Client: My binder covers a mostly helical surface of an archaeal VapC ribonuclease.
Target: MTVPDRVVFDAEPLIAHADDEPGSAAVEEYLDAVAAGGARGYLSRVNRTEVRYAIARKYDRDTADEYLGWLTALGVESVDVEETWFEASEHVLAHNPALGDAFALATADRAGATLLVGGDDDYDAVESVPIERFRDGSA
Starting minibinder: MARESLRAEVDEEEAREVEELIRRKSRTSAGVLIFEDEDGEERTLYAYEEGGRLYAAIGPSRFTPFSRVTKPVGRAEFREIIRRIAR

Backbone model:
């Protein structure tokens, strides 16, 4: 598997990685490429919010903050709502994705990046952003 | 199976020391240092900020920086660990 030059992480791959779920090793290939300088990684502030509360609910706030702190130290760049809100609204109008998915798409658009996602069917209709899945979505 | 994550609250000077150690010893430009502990297991050293406070942490493995339990350590103990990594 070759990792794209630029990747935006949706929340689901990062949550799965944090929890060592199936597909965690695939997510690690992208994260390793970012750490090595072979890829540029991005995370919408909205998806960062989702990762935080998902990990905090399952474990605790300290664990969530450690994961997110590590992710930033590794080199994954946060992209703020102010930079992406308009494009996210356009994705909602075009595809009716969940709001977090819309911000992930908007972030990928602005970065010229591939979006790494899980098994969310809303992405099947998206043609404007390259999509890669870290595991099968046949649930 | 995963080792505990170790964490210490640090001041600005200590955070800078950790960041400098990472920059000096890391094989990449990333802000993390992957090192072997005394048992030969790969661990990850990094620093971060949360809620206006600074922390330094040692994750339980190479790219799994968290465990199901975070163990706080005192600053003196953490400095000794950092000294060993610096060698």
């Amino acid at each position: 598997m070759t990792v794209p030059d630029r990747v935006v992480f949706d929340a689901e791959p990062l949550i799965a990685h944090a929890d060592d779920e199936p597909g965690s090793a695939a997510v690690e290939e992208y994260l390793d490429a970012v750490a090595a300088g072979g890829a540029r990684g991005y995370l919408s502030r909205v998806n960062r919010t989702e990762v935080r509360y998902a990990i905090a609910r399952k474990y605790d706030r300290d664990t969530a903050d450690e994961y997110l702190g590590w992710l930033t130290a590794l080199g994954v760049e946060s992209v703020d709502v102010e930079e992406t809100w308009f494009e996210a609204s356009e994705h909602v109008l075009a595809h009716n994705p969940a709001l977090g998915d819309a911000f992930a798409l908007a972030t990928a658009d602005r970065a010229g990046a591939t979006l790494l996602v899980g098994g969310d069917d809303d992405y099947d209709a998206v043609e404007s952003v390259p999509i890669e899945r870290f595991r099968d979505g046949s649930a | 199976m995963a080792r505990e994550s170790l964490r210490a609250e640090v001041d600005e000077e200590e955070a800078r020391e950790v960041e400098e150690l990472i920059r000096r010893k890391s094989r990449t430009s990333a802000g993390v240092l992957i090192f072997e502990d005394e048992d030969g297991e790969e661990r990850t050293l990094y620093a971060y900020e949360e809620g206006g406070r600074l922390y330094a942490a040692i994750g339980p493995s190479r790219f799994t920086p968290f465990s199901r339990v975070t163990k706080p350590v005192g600053r003196a103990e953490f400095r000794e660990i950092i000294r060993r990594i610096a060698r």

Consultant: That surface mixes acidic D62, D65 and E66 with nonpolar A18, A35, W70, A73 and L74. The structures and outcomes here are computed, not measured.

Client: Should I prioritize A30W/G31K in the binder?

Consultant: No, predicted binding falls sharply, with no reliable pose. Binder loop residue A30 originally touches target A35 and L74, while G31 hydrogen-bonds backbone to backbone with target A73. Larger residues may crowd this close approach.

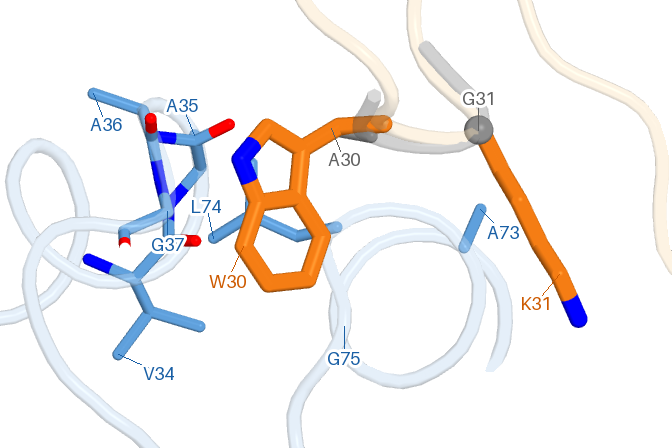
A30W/G31K overlaid on the earlier pose near target A35, A73 and L74, with old side chains gray, new ones orange and target residues blue. Here and below, any dashes link polar atoms that lie close in one sampled model; the text goes by what most predictions agree on, which may be fewer bonds.

Client: After P65A/P72R, how well does it bind?

Consultant: Probably better, making this the best design so far. Binder position 65 leaves target W70 for A18 and Y59, forming a backbone hydrogen bond with A18; alanine has the amide hydrogen proline lacks. Strand position 72, previously without steady contact, gains a salt bridge to target D62. Either mutation could be responsible.

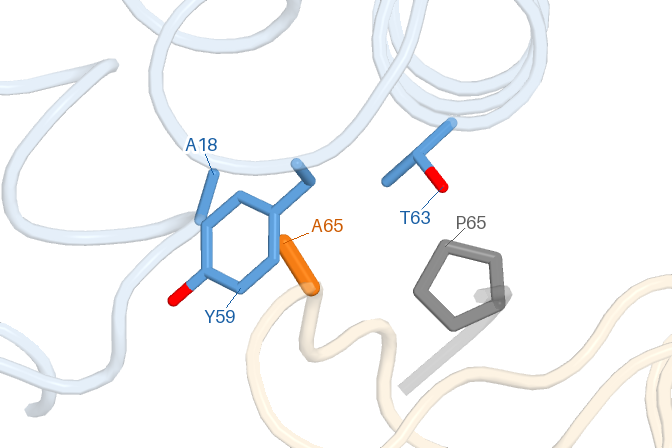
P65A near target A18 and Y59, with the old binder overlaid on the new pose.

Client: Is E50N/R62Y expected to keep, gain or lose binding?

Consultant: It likely loses a great deal, and its placement is uncertain. Removing binder E50's charge beside target D65 could relieve repulsion, but tyrosine cannot replace binder R62's salt bridges to target D20 and E28, which may matter more.

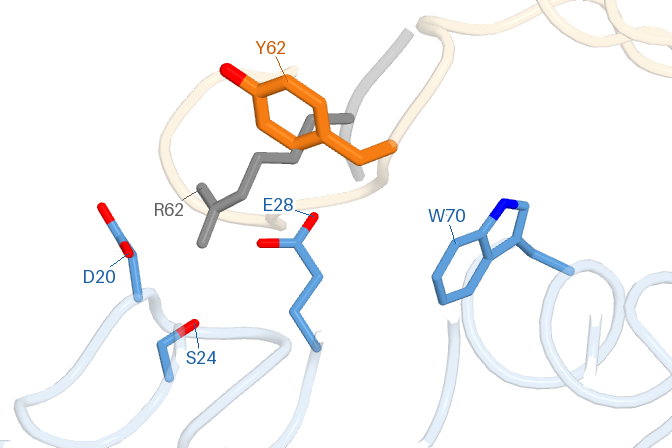
R62Y near target D20 and E28.

Client: What does Y46M/A65V/R68E do to the strength of the complex?

Consultant: It greatly weakens the modelled complex, leaving no dependable pose. The binder loses Y46's ring against target G69, W70 and A73, adds bulk beside target A18, and swaps R68's salt bridge with target E66 for possible repulsion.

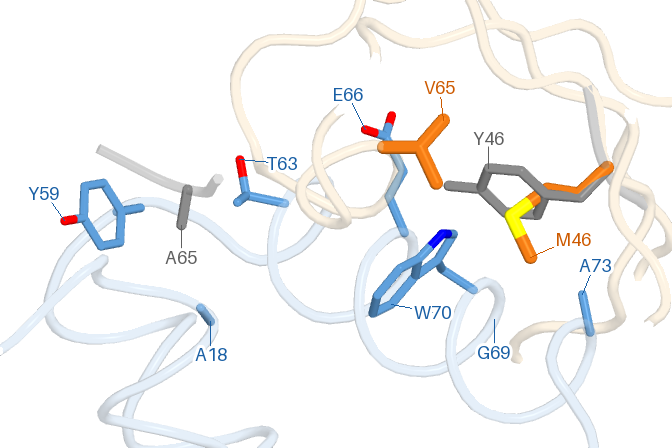
Y46M/A65V overlaid on the earlier pose near target A18, Y59 and W70.

Client: True or false: with S5L/A30G, it binds less well than the best design so far.

Consultant: True, far less well in the prediction, with no trustworthy pose. Binder S5 only grazes target E66, whereas A30 rests against target A35 and L74. Glycine removes that methyl group and may loosen the loop.

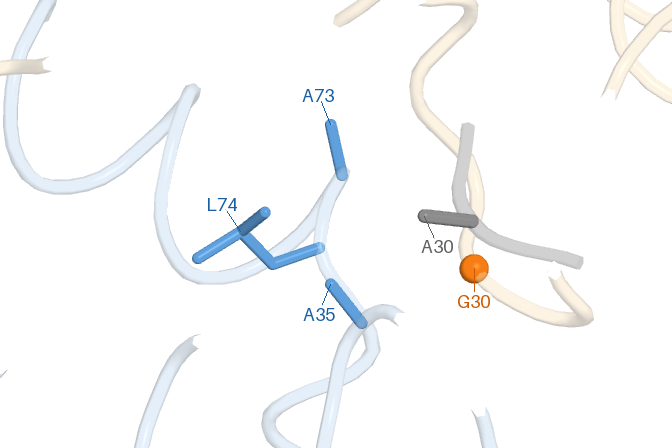
A30G near target A35 and L74.

Client: Is binding preserved with V32A/F66G?

Consultant: No, predicted binding is reduced. Binder loop position 32 keeps target A73 but loses L74. Position 66, formerly against target D20 and Y59, now just brushes A18 and Y59. Lost packing or glycine's flexibility could explain it.

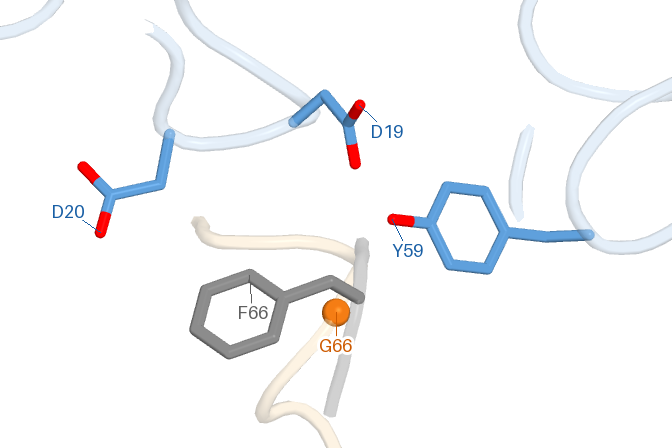
F66G near target D20 and Y59.

Client: Should I prioritize F66A alone?

Consultant: Yes, predicted binding rises, and it becomes the best design so far. Alanine gives up the ring's contacts with target D20 and Y59, only skimming A18 and Y59. Contacts don't explain the gain, but the ring appears dispensable.

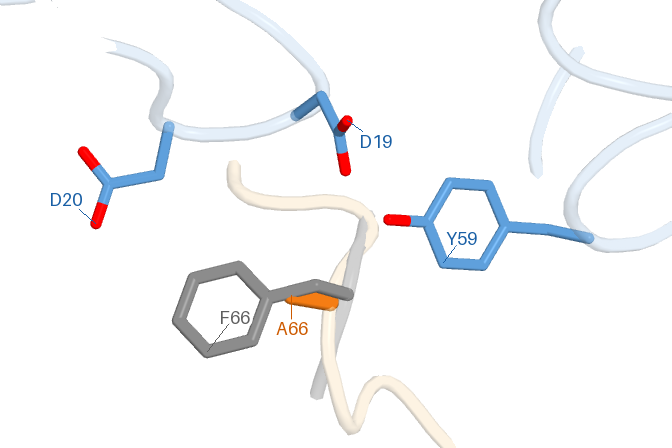
F66A near target D20 and Y59.

Client: How well does it bind after V32I/T44E/Y48F?

Consultant: Probably better, so all three join the best design so far. The larger I32 adds target W70 to its contacts with A73 and L74. On a binder strand, E44 hydrogen-bonds to that tryptophan, which threonine hardly reached. F48 keeps tyrosine's contacts with target D65, E66 and G69. Binder R7 also gains a salt bridge to target E66 and a hydrogen bond to D62's backbone.

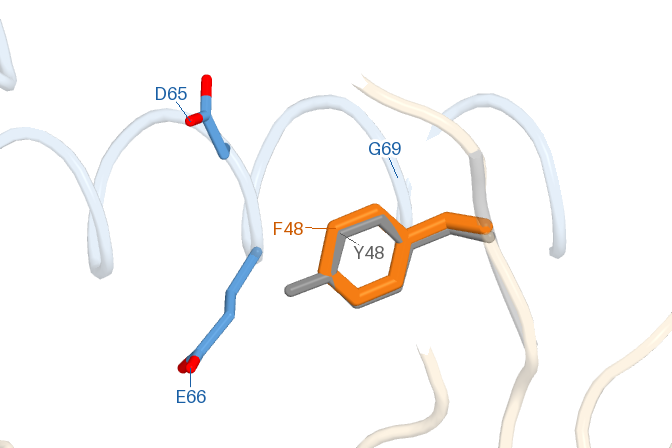
Y48F near target D65, E66 and G69.

Client: Does reverting with F48Y keep, gain or lose binding?

Consultant: It likely loses binding. The ring touches the same residues, but binder R7's new bonds disappear, as does binder T70's contact with target D62. Phenylalanine is favored here, perhaps because the hydroxyl disturbs neighboring interactions.

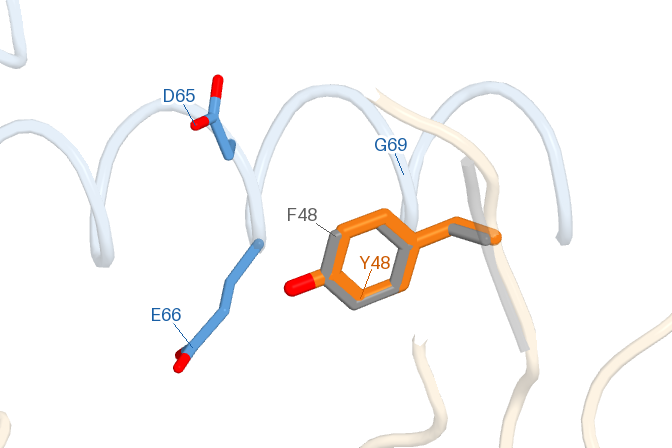
F48Y near target D65, E66 and G69.

Client: What does S5D/F48D/F63Y do to the complex?

Consultant: It is predicted to weaken it severely, with no convincing pose. Binder S5 hydrogen-bonds to target E66 and F48 lies against D65 and E66, so both aspartates would face like charges. Binder F63's contacts with target Y67 and W70 may also suffer from an added hydroxyl.

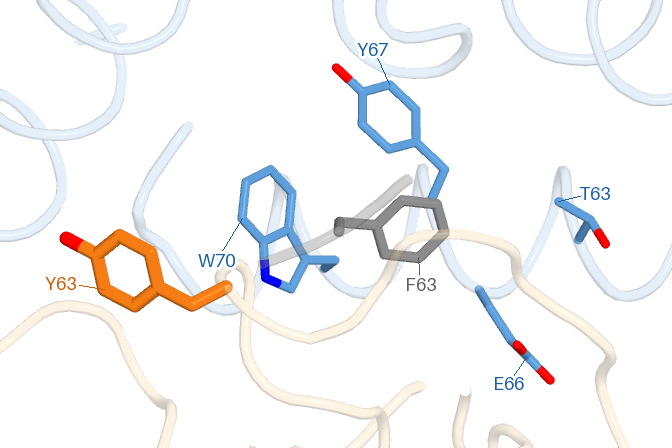
F63Y overlaid on the earlier pose near target E66, Y67 and W70.

Client: True or false: A30E/T64N binds less well than the best design so far.

Consultant: True, as modelled. Binder position 30 still touches target A35 and L74, and 64 still grazes A18 and D20, but binder R7 loses its salt bridge to target E66. Glutamate may suit its nonpolar neighbors poorly, though the cause is unclear.

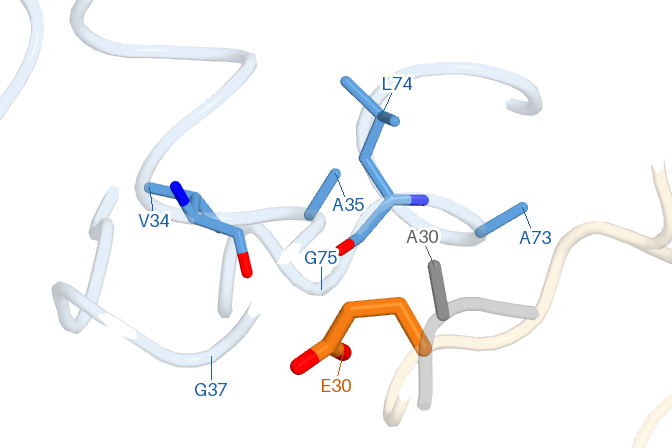
A30E near target A35 and L74.

Client: Does Y46Q/F48Y preserve binding?

Consultant: No, predicted binding drops steeply and the pose is unresolved. The drop exceeds that of F48Y alone, implicating binder Y46. Flexible glutamine probably cannot replace its ring against target G69, W70 and A73.

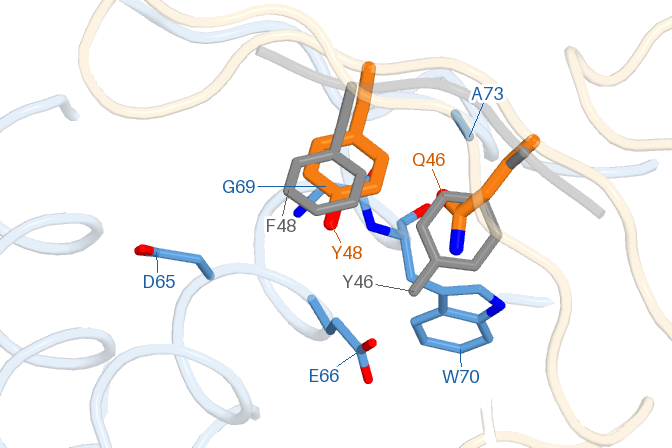
Y46Q/F48Y near target E66, G69, W70 and A73.

Client: Should I prioritize Y46F/F48Y/G59T?

Consultant: No, expected binding falls sharply. Binder F46 keeps the ring contacts but loses the hydrogen bond to target E66's backbone, and Y48 loses target D65. The missing hydroxyl may matter, although G59T, with no steady target contact before or after, could strain its strand.

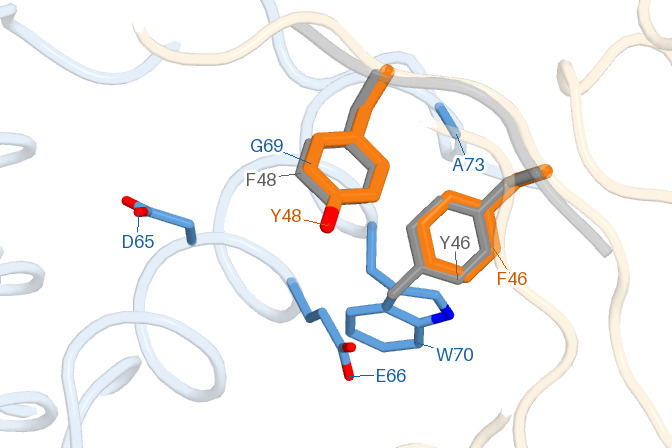
Y46F/F48Y near target D65, E66 and W70.

Client: How well does it bind after A65G?

Consultant: Probably much less well. The backbone hydrogen bond to target A18 survives, but packing against A18 and Y59 vanishes. This single mutation suggests that alanine's methyl group fills useful space, steadies the loop, or both.

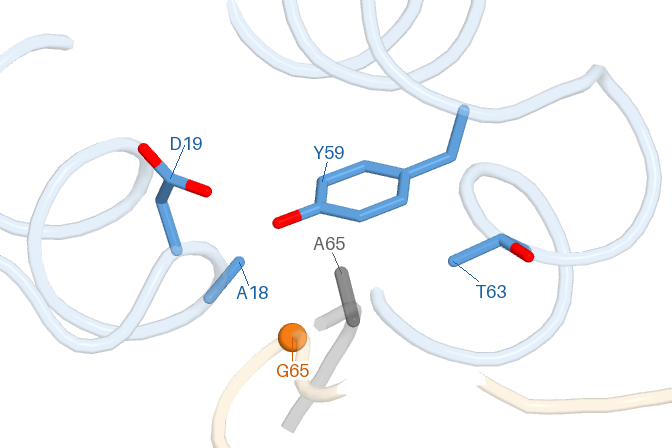
A65G near target A18 and Y59.

Client: Would Y46N/A65Q/R72G keep, gain or lose binding?

Consultant: It likely loses heavily, with no credible pose. The binder gives up its ring against target W70, its small side chain beside A18, and R72's salt bridge to D62. Their separate costs are unknown.

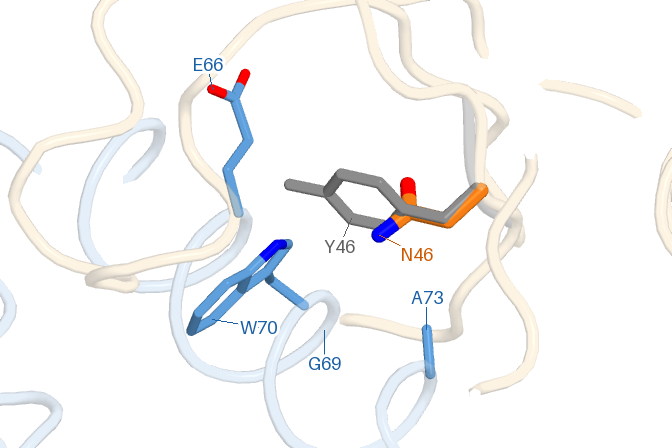
Y46N overlaid on the earlier pose near target E66, G69, W70 and A73.

Client: What does A30F/F63L/R72K do to the complex's strength?

Consultant: Modelled strength falls greatly. Binder position 30 shifts from target A35 and L74 to G37 and G75, while L63 holds none of phenylalanine's contacts with target E66, Y67 and W70. K72 retains the salt bridge to target D62, so disrupted packing seems the likelier cause.

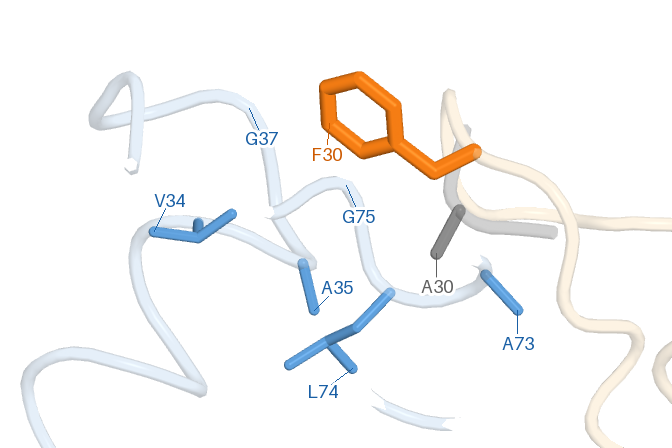
A30F near target A35, G37, L74 and G75.

Client: True or false: S29P/F48Y/R72E binds less well than the best design so far.

Consultant: True, by prediction. Binder position 29 moves from grazing target A35 to touching A36, and Y48 keeps the ring contacts. E72 replaces attraction to target D62 with like charge. That looks unfavorable, but F48Y alone also lowers predicted binding.

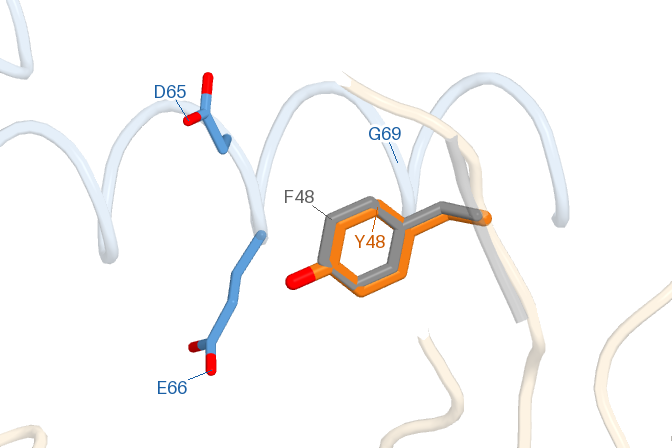
F48Y near target D65, E66 and G69.

Client: Which design is best overall?

Consultant: The one carrying V32I/T44E/Y48F/P65A/F66A/P72R, predicted to bind far better than the start, with a confidently modelled interface.
Final binder: MARESLRAEVDEEEAREVEELIRRKSRTSAGILIFEDEDGEERELYAFEEGGRLYAAIGPSRFTAASRVTKRVGRAEFREIIRRIAR

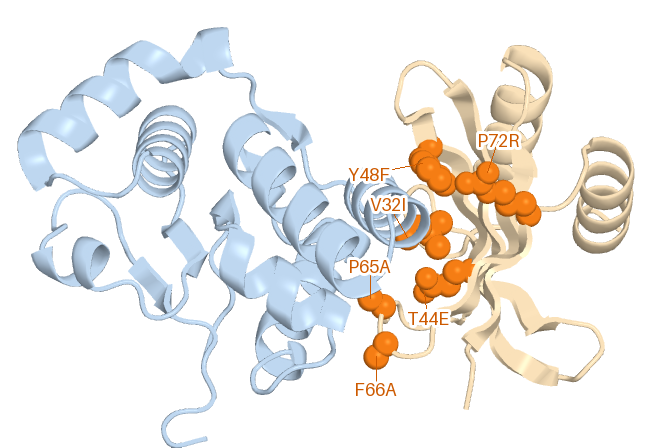
The final complex, target pale blue and binder pale orange, with side chains changed from the start as orange spheres.

Client: What does this target want from a binder?

Consultant: The predictions favor nonpolar packing around target G69, W70, A73 and L74, supplied by binder I32, Y46 and F63, with hydrogen bonds from E44 and Y46. They favor binder arginines at 7, 62, 68 and 72 facing the target's acids, and a small A30 beside G31.

Single mutations give the firmest guidance: on the binder, phenylalanine over tyrosine at 48, alanine over glycine at 65, and alanine over phenylalanine at 66. Less certainly, since these mutations come in groups, the predictions argue against bulk at 30 or 65, replacing Y46 or F63, and adding negative charge near target D62, D65 and E66.